Reading a nanobody interface through its side chains

The target is a nuclear transport factor 2 family protein from Vulcaniibacterium thermophilum, or possibly one domain of it. Its site spans strands, loops and part of a helix, and mixes nonpolar side chains with charged ones.

Target sequence: MEADAWSLEQALWTGGVETYERTLAPRALTVVPAERGLLDRAATMDAIRSAPRWSRVEMLERRDMRPRADIIVLAYRAEATREDGDAYRAWCSSVYVRERDGWRLALHQQTPLPKP

The binder is a nanobody of 125 residues with three binding loops, CDR1, CDR2 and CDR3. Residues are numbered sequentially along each chain, not by an antibody scheme.

Starting design: EVQLVESGGGLVEAGGSLRLSCVASGLTIRWYPMAWFRQVPGQEREFVSHISPYTDSTYYADSVKGRFTISRDNAKNAMYLQMNELKPDDTAVYYCAAGRNPFGFTKDPKHYQFWGQGTQVTVSS

Backbone model:
């Protein structure tokens, strides 16, 4: 069974380098709330290599649409937590493109929300 | 080159207050996860508080919740720790720390790449 885009999105929140290697498209872009927040694929892999990963994520208010059969756009609110109780909330968007061996993440962007 | 410089430590009686400052140069603190840690000689650094980049969401160790307040002043490129209801157990060297990884902020000191020299806080009984 081919993993759908929502399952791939979920795995990226908790996964490390190996998850990202399998899921990122060759020219993937990541946009994060940082001073130099536009990351190409190599910079994204570098950041993930040293990043603490989330223990759990809920993806809420989910919407998706396919502008073409081989492109799916995801939008949702992420609520992520770590075992030590830290929490993070963000509005997120992702674009996946269909390749011969499944979906690959082409673009991911986060707009952080304050703690409620 | 990044420098973090703490100030505001000192001697205070139990129940008193202090305000620590951390002034940064070589980075714009608004975009970095910032934290306070503290250390008693012979022990590992202990997480006190952190403030998230961009949104300024705040987090506290259970031992300081309700007594300490972290804040950020982007115009002065400074972070603060307001410490109220101080206890002898709060005696430690307090360190300002900044991380550079855009995916991570954490209570673990190994994820912070920049550190100040520390400022001593001593709370007498």

Nothing here is measured: every structure and every effect on binding is a model's prediction. Each variant is made from the working design, the best so far, and compared with it.

We begin with T28I and W31D, both in CDR1. This variant's predicted affinity for the target decreases sharply. In the starting design, binder Thr28 only grazes target Glu35, while Trp31 rests against the target's Ala34 and Glu35. The variant cannot be placed reliably, so its contacts are unknown. Replacing a broad aromatic ring with a negative charge near a glutamate is a plausible cause, but this pair alone cannot apportion the loss.

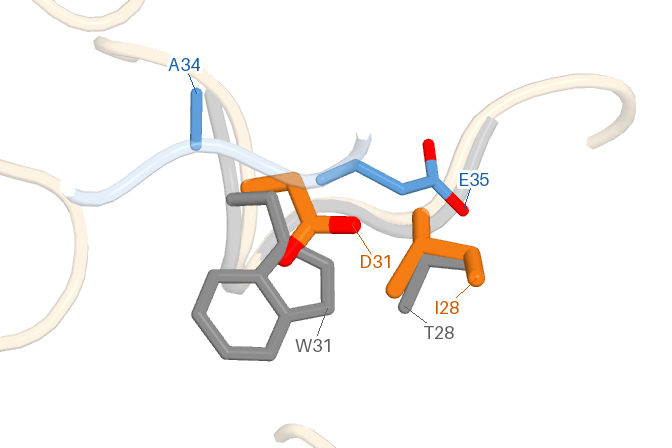
W31D and T28I laid onto the earlier design's pose beside target Ala34 and Glu35, with old side chains gray, new ones orange and target residues blue. Dashes in these pictures mark polar contacts in a single prediction; the discussion ignores those that don't recur across predictions.

Now take T28I by itself. The binder's modelled hold on the target is looser. Again the placement is uncertain, and losing threonine's faint contact with target Glu35 hardly explains the result. The penalty is smaller than for the pair, which suggests that W31D adds harm of its own.

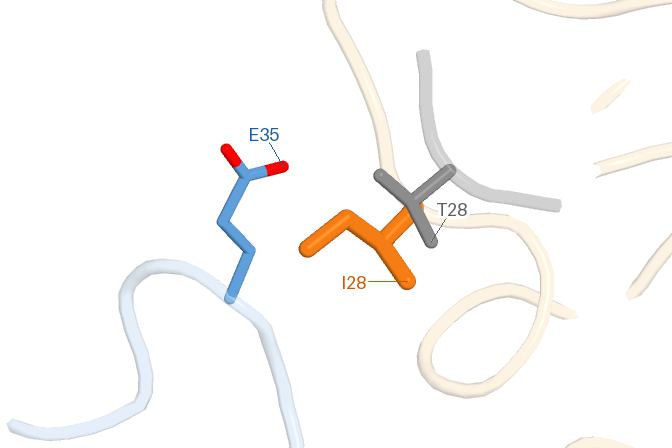
T28I near target Glu35.

Applied to the working design, H111Y in CDR3 is predicted to favor binding. The histidine lies against target Pro52, whereas the tyrosine covers Ser50 and Ala51 as well. Its larger ring probably suits this stretch of small side chains and proline. Elsewhere, binder His50 gains a hydrogen bond to target Asp86, as does the backbone of binder Lys107, and binder Pro102 shifts from target Val32 to Ala34. H111Y is carried forward.

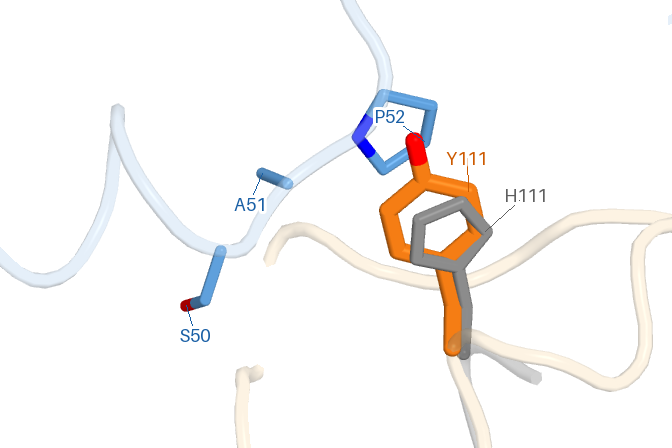
H111Y with target Ser50, Ala51 and Pro52.

Computationally, the binder carrying T55F in CDR2 binds less well than the working design. Threonine and phenylalanine both sit against the target's Pro112, Leu113 and Pro114, so the extra bulk finds no new partner. Farther away, binder Lys107 loses its side-on contact with target Asp86. The local contacts do not explain the loss, though a large ring may fit this spot less comfortably.

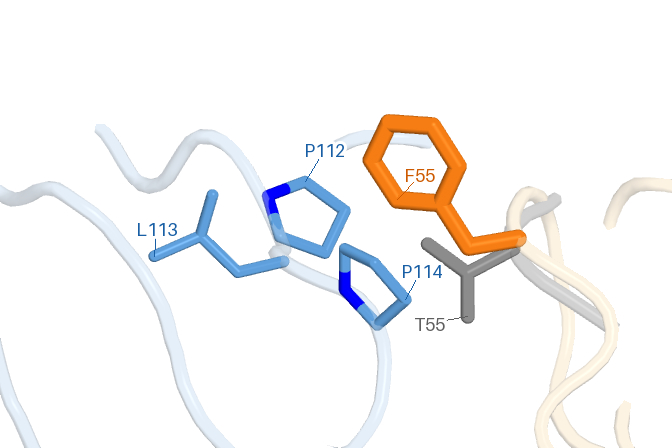
T55F with target Pro112, Leu113 and Pro114.

The next variant combines N101I and K107Y in CDR3, and its computed affinity falls steeply. Binder Asn101 hydrogen-bonds to target Ser50 and the backbone of Ala47. Binder Lys107 lies along target Asp84 and Asp86, with hydrogen bonds to both. No trustworthy structure emerges for the variant. Isoleucine has no polar side-chain group, and tyrosine offers the aspartates no positive charge, so either swap could be responsible.

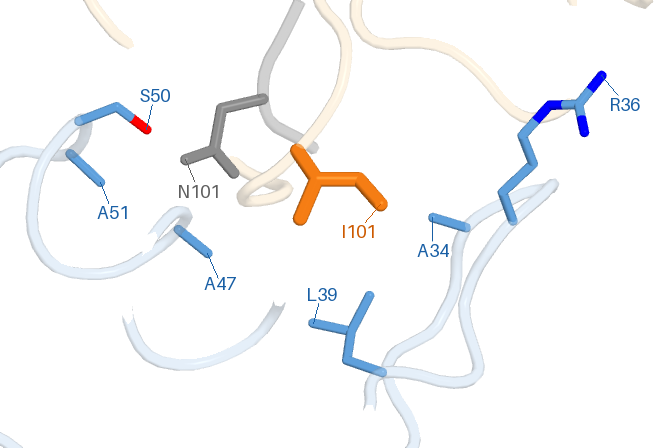
N101I among target residues including Ala47, Ser50 and Ala51.

With T106N, also in CDR3, the predicted hold is much looser. Binder Thr106 nestles against target Pro52, and the model cannot settle on a position for the asparagine variant. Threonine branches close to the backbone and carries a methyl group, so it may both shape the loop and suit the proline ring. That is an inference, since there are no new contacts to inspect.

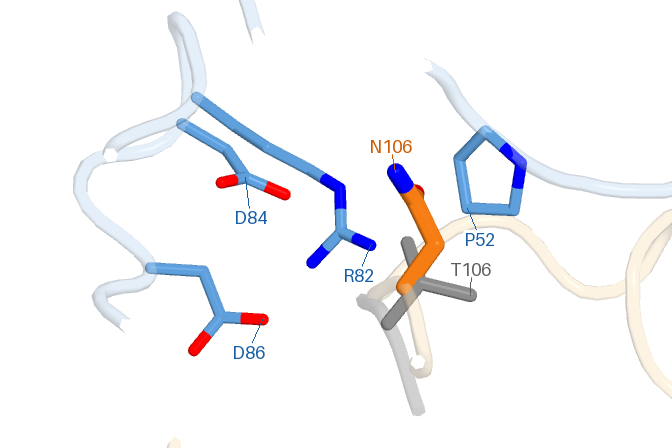
T106N near target Pro52, Arg82, Asp84 and Asp86.

Y111R strongly disfavors binding in the model. The swap removes the ring that covers the target's Ser50, Ala51 and Pro52, and leaves the binder without a dependable placement. Arginine is large too, but flexible and charged, so size alone is evidently insufficient on this uncharged patch.

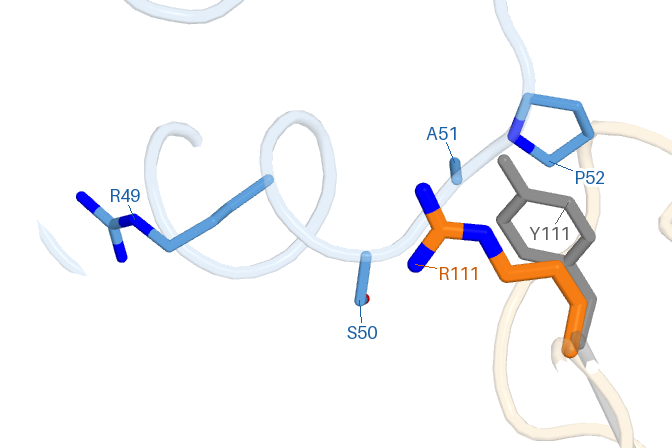
Y111R laid onto the earlier design's pose beside target Arg49, Ser50, Ala51 and Pro52.

The binder carrying Y59Q in CDR2 and Y111A in CDR3 is computed to bind far less well than the working design. Binder Tyr59 hydrogen-bonds to the backbone of target Ala87 and leans on Lys115, while binder Tyr111 covers the patch around target Pro52. The variant's arrangement is unresolved. Two aromatic rings disappear together, so we cannot tell what either loss costs.

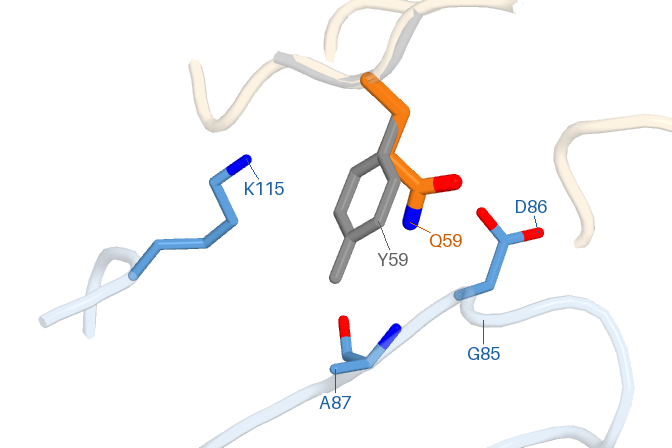
Y59Q laid onto the earlier design's pose near target Asp86, Ala87 and Lys115.

Consider S57D in CDR2 together with K107R in CDR3. Predicted affinity increases. Binder Asp57 keeps serine's hydrogen bond to the backbone of target Lys115 and adds close contact with Pro114 and Lys115. Binder Arg107 still lies along target Asp84 and Asp86 and still bonds to the Asp84 backbone, but salt bridges to both aspartates appear, while the backbone bond to Asp86 goes. Arginine's broad charged group is well suited to spanning neighboring carboxylates. Binder Tyr54 loses touch with target Pro33. Neither swap is tested alone, so the gain belongs to the pair, and both enter the working design.

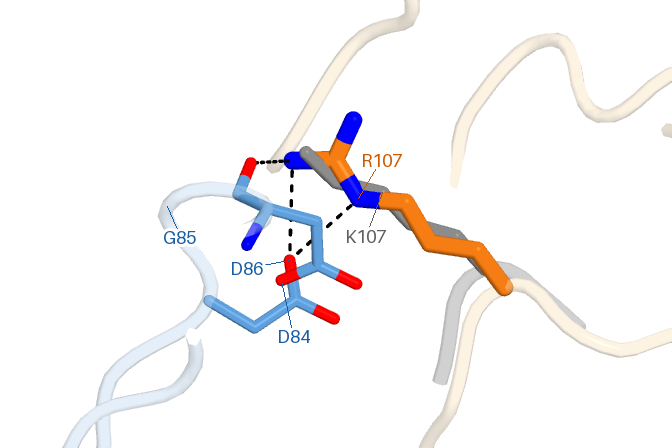
K107R with target Asp84, Gly85 and Asp86.

Pairing T58R in CDR2 with T106K in CDR3 loosens the modelled hold. Binder position 58 bonds to target Lys115 through its backbone, which arginine does just as threonine does. Binder Lys106 keeps contact with target Pro52 and reaches Arg82, perhaps bringing like charges uncomfortably close. Binder Tyr32 gains contact with target Glu35, but binder Arg107 no longer lies against target Asp86. Either swap may contribute.

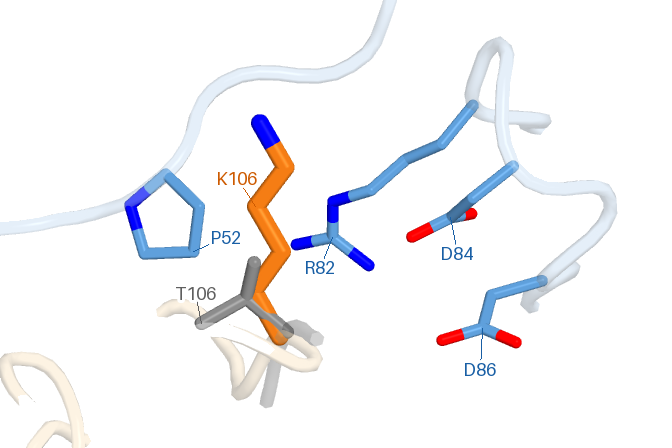
T106K near target Pro52, Arg82, Asp84 and Asp86.

Applied together, F105Y and Y111V in CDR3 are predicted to disfavor binding heavily. Binder Phe105 presses against the target's Trp54 and Tyr88. Tyrosine loses these aromatic contacts, perhaps because its hydroxyl is hard to accommodate, and keeps only the backbone hydrogen bond to target Arg82. Binder Val111 reaches target Pro52 but not Ser50 or Ala51. Both positions thus give up surface, and a new contact between binder Tyr32 and target Glu35 does not compensate.

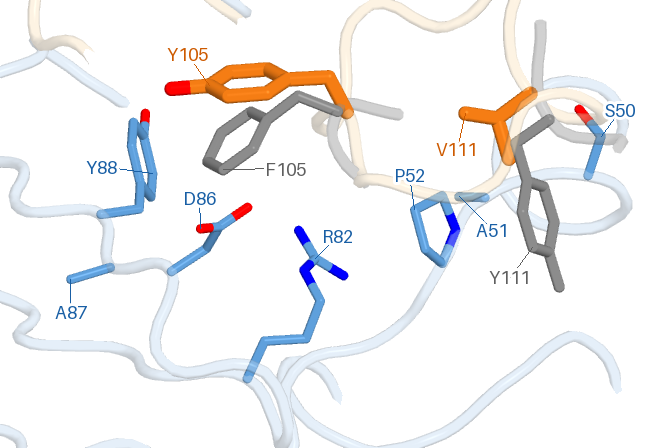
F105Y and Y111V with target residues including Ser50, Ala51, Pro52, Arg82 and Tyr88.

With P102I and T106D in CDR3, the computed binding compares unfavorably with the working design. Binder Pro102 only brushes target Ala34, whereas isoleucine meets Val32 and Pro33. Binder Asp106 stays on target Pro52 and forms a salt bridge with Arg82, but it also sits near the negative Asp84. Binder Tyr54 regains target Pro33, while binder Tyr32 loses its hydrogen bond to target Glu35 and binder Tyr111 slips off target Ser50. New contacts, even a salt bridge, need not add up to a gain.

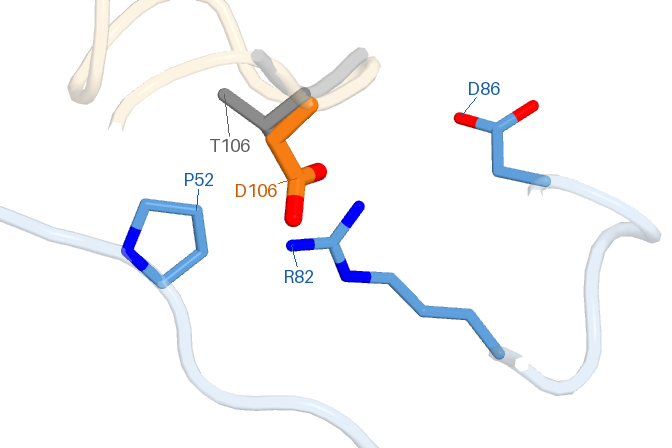
T106D near target Pro52, Arg82 and Asp86.

The variant joining D57E in CDR2 to T106D shows a large decrease in predicted affinity. Binder Asp106 again bridges to target Arg82 while lying close to Asp84. Binder Glu57 still touches target Lys115, but loses Pro114 and the hydrogen bond to the Lys115 backbone. Neighboring binder Thr58 also loses its bond to that lysine. The charge at 57 is unchanged, so the extra length may upset a close fit, although D57E is not tested alone.

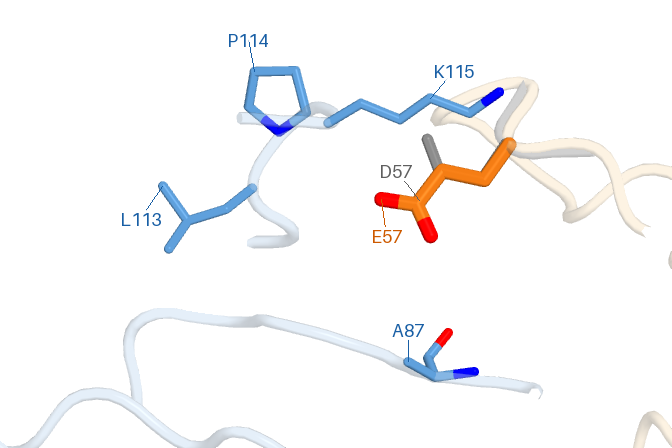
D57E near target Leu113, Pro114 and Lys115.

R100H in CDR3 leaves the modelled hold neither clearly tighter nor looser. Neither arginine nor histidine makes a lasting contact with the target, which probably explains the tolerance. Binder Tyr54 picks up target Pro33 without evident benefit, and the working design keeps Arg100.

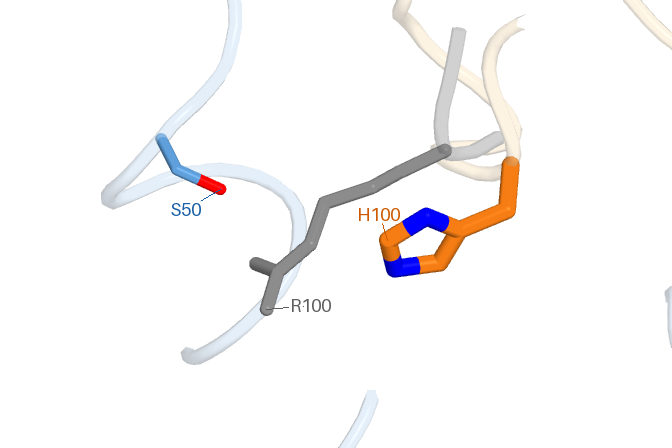
R100H with target Ser50.

Applied to the working design, Y111D in CDR3 is computed to disfavor binding greatly. Where tyrosine spreads across the target's Ser50, Ala51 and Pro52, aspartate only skims Ser50 and Pro52. A short, charged side chain covers little of this surface and finds no opposite charge on it. The result fits the idea that this position needs a broad, uncharged ring.

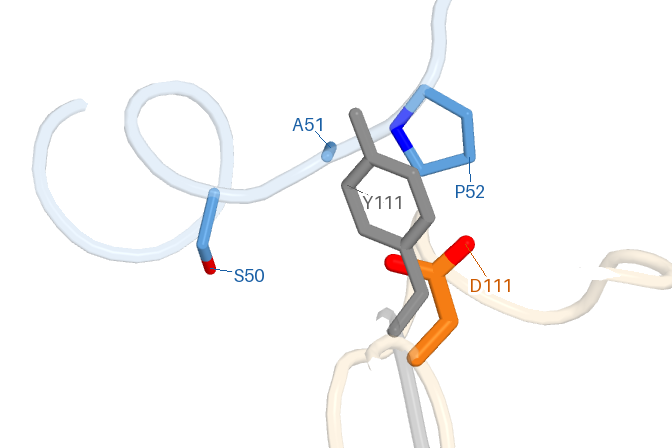
Y111D with target Ser50, Ala51 and Pro52.

The binder carrying Y54G and T55V in CDR2 is predicted to bind less favorably than the working design. Binder Tyr54 rests on target Pro112, and glycine, having no side chain, gives up that contact. Valine resembles threonine in shape and keeps its contacts with target Pro112, Leu113 and Pro114. The missing ring is the more visible change, but the loss of threonine's hydroxyl could matter too.

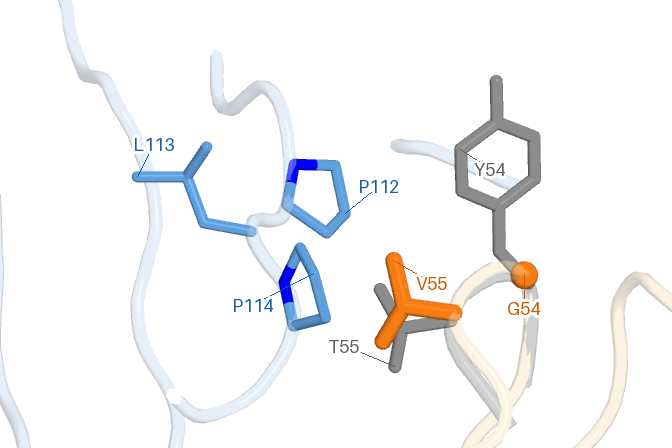
Y54G and T55V with target Pro112, Leu113 and Pro114.

The best design overall carries H111Y, S57D and K107R. Its predicted binding is far better than that of the starting design, and its interface is modelled with confidence.

Final design: EVQLVESGGGLVEAGGSLRLSCVASGLTIRWYPMAWFRQVPGQEREFVSHISPYTDDTYYADSVKGRFTISRDNAKNAMYLQMNELKPDDTAVYYCAAGRNPFGFTRDPKYYQFWGQGTQVTVSS

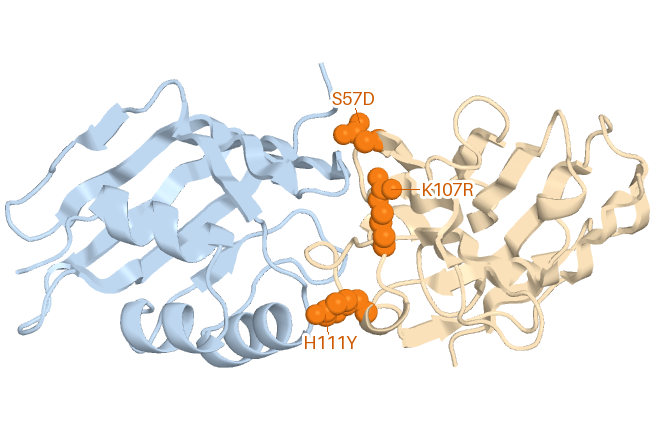
The whole final complex, with the target pale blue, the binder pale orange and the side chains that differ from the start as orange spheres.

What does this target want? In CDR3, the predictions favor tyrosine at binder position 111, covering target Ser50 to Pro52, and threonine at 106 beside the same proline. They favor arginine at 107 between the target's Asp84 and Asp86, in combination with aspartate at binder position 57 against target Pro114 and Lys115.

The rest of the modelled interface rests on residues whose individual worth is less certain. Binder Phe105 meets target Trp54 and Tyr88, and binder Phe103, never swapped, lies against target Thr30, Val32, Leu39 and Ala47. The rings of binder Trp31 and Tyr54 cover the target's Pro33 to Glu35 stretch and Pro112, respectively, with compact binder Thr55 alongside the latter. Hydrogen bonds join binder Tyr32, His50, Thr58, Tyr59 and Asn101 to target Glu35, Asp86, Lys115, Ala87 and Ser50, in that order.

The predictions argue against charge at binder position 111, a bulky ring at 55, isoleucine at 28 and asparagine at 106. From paired swaps, they also urge caution over charge at 106, a longer acid at 57, a hydroxyl on Phe105, and removing the interface's aromatic rings or polar anchors. Overall they favor rings on the target's uncharged patches, positive charge at its aspartate pair, and side chains that fit without disturbing neighboring bonds.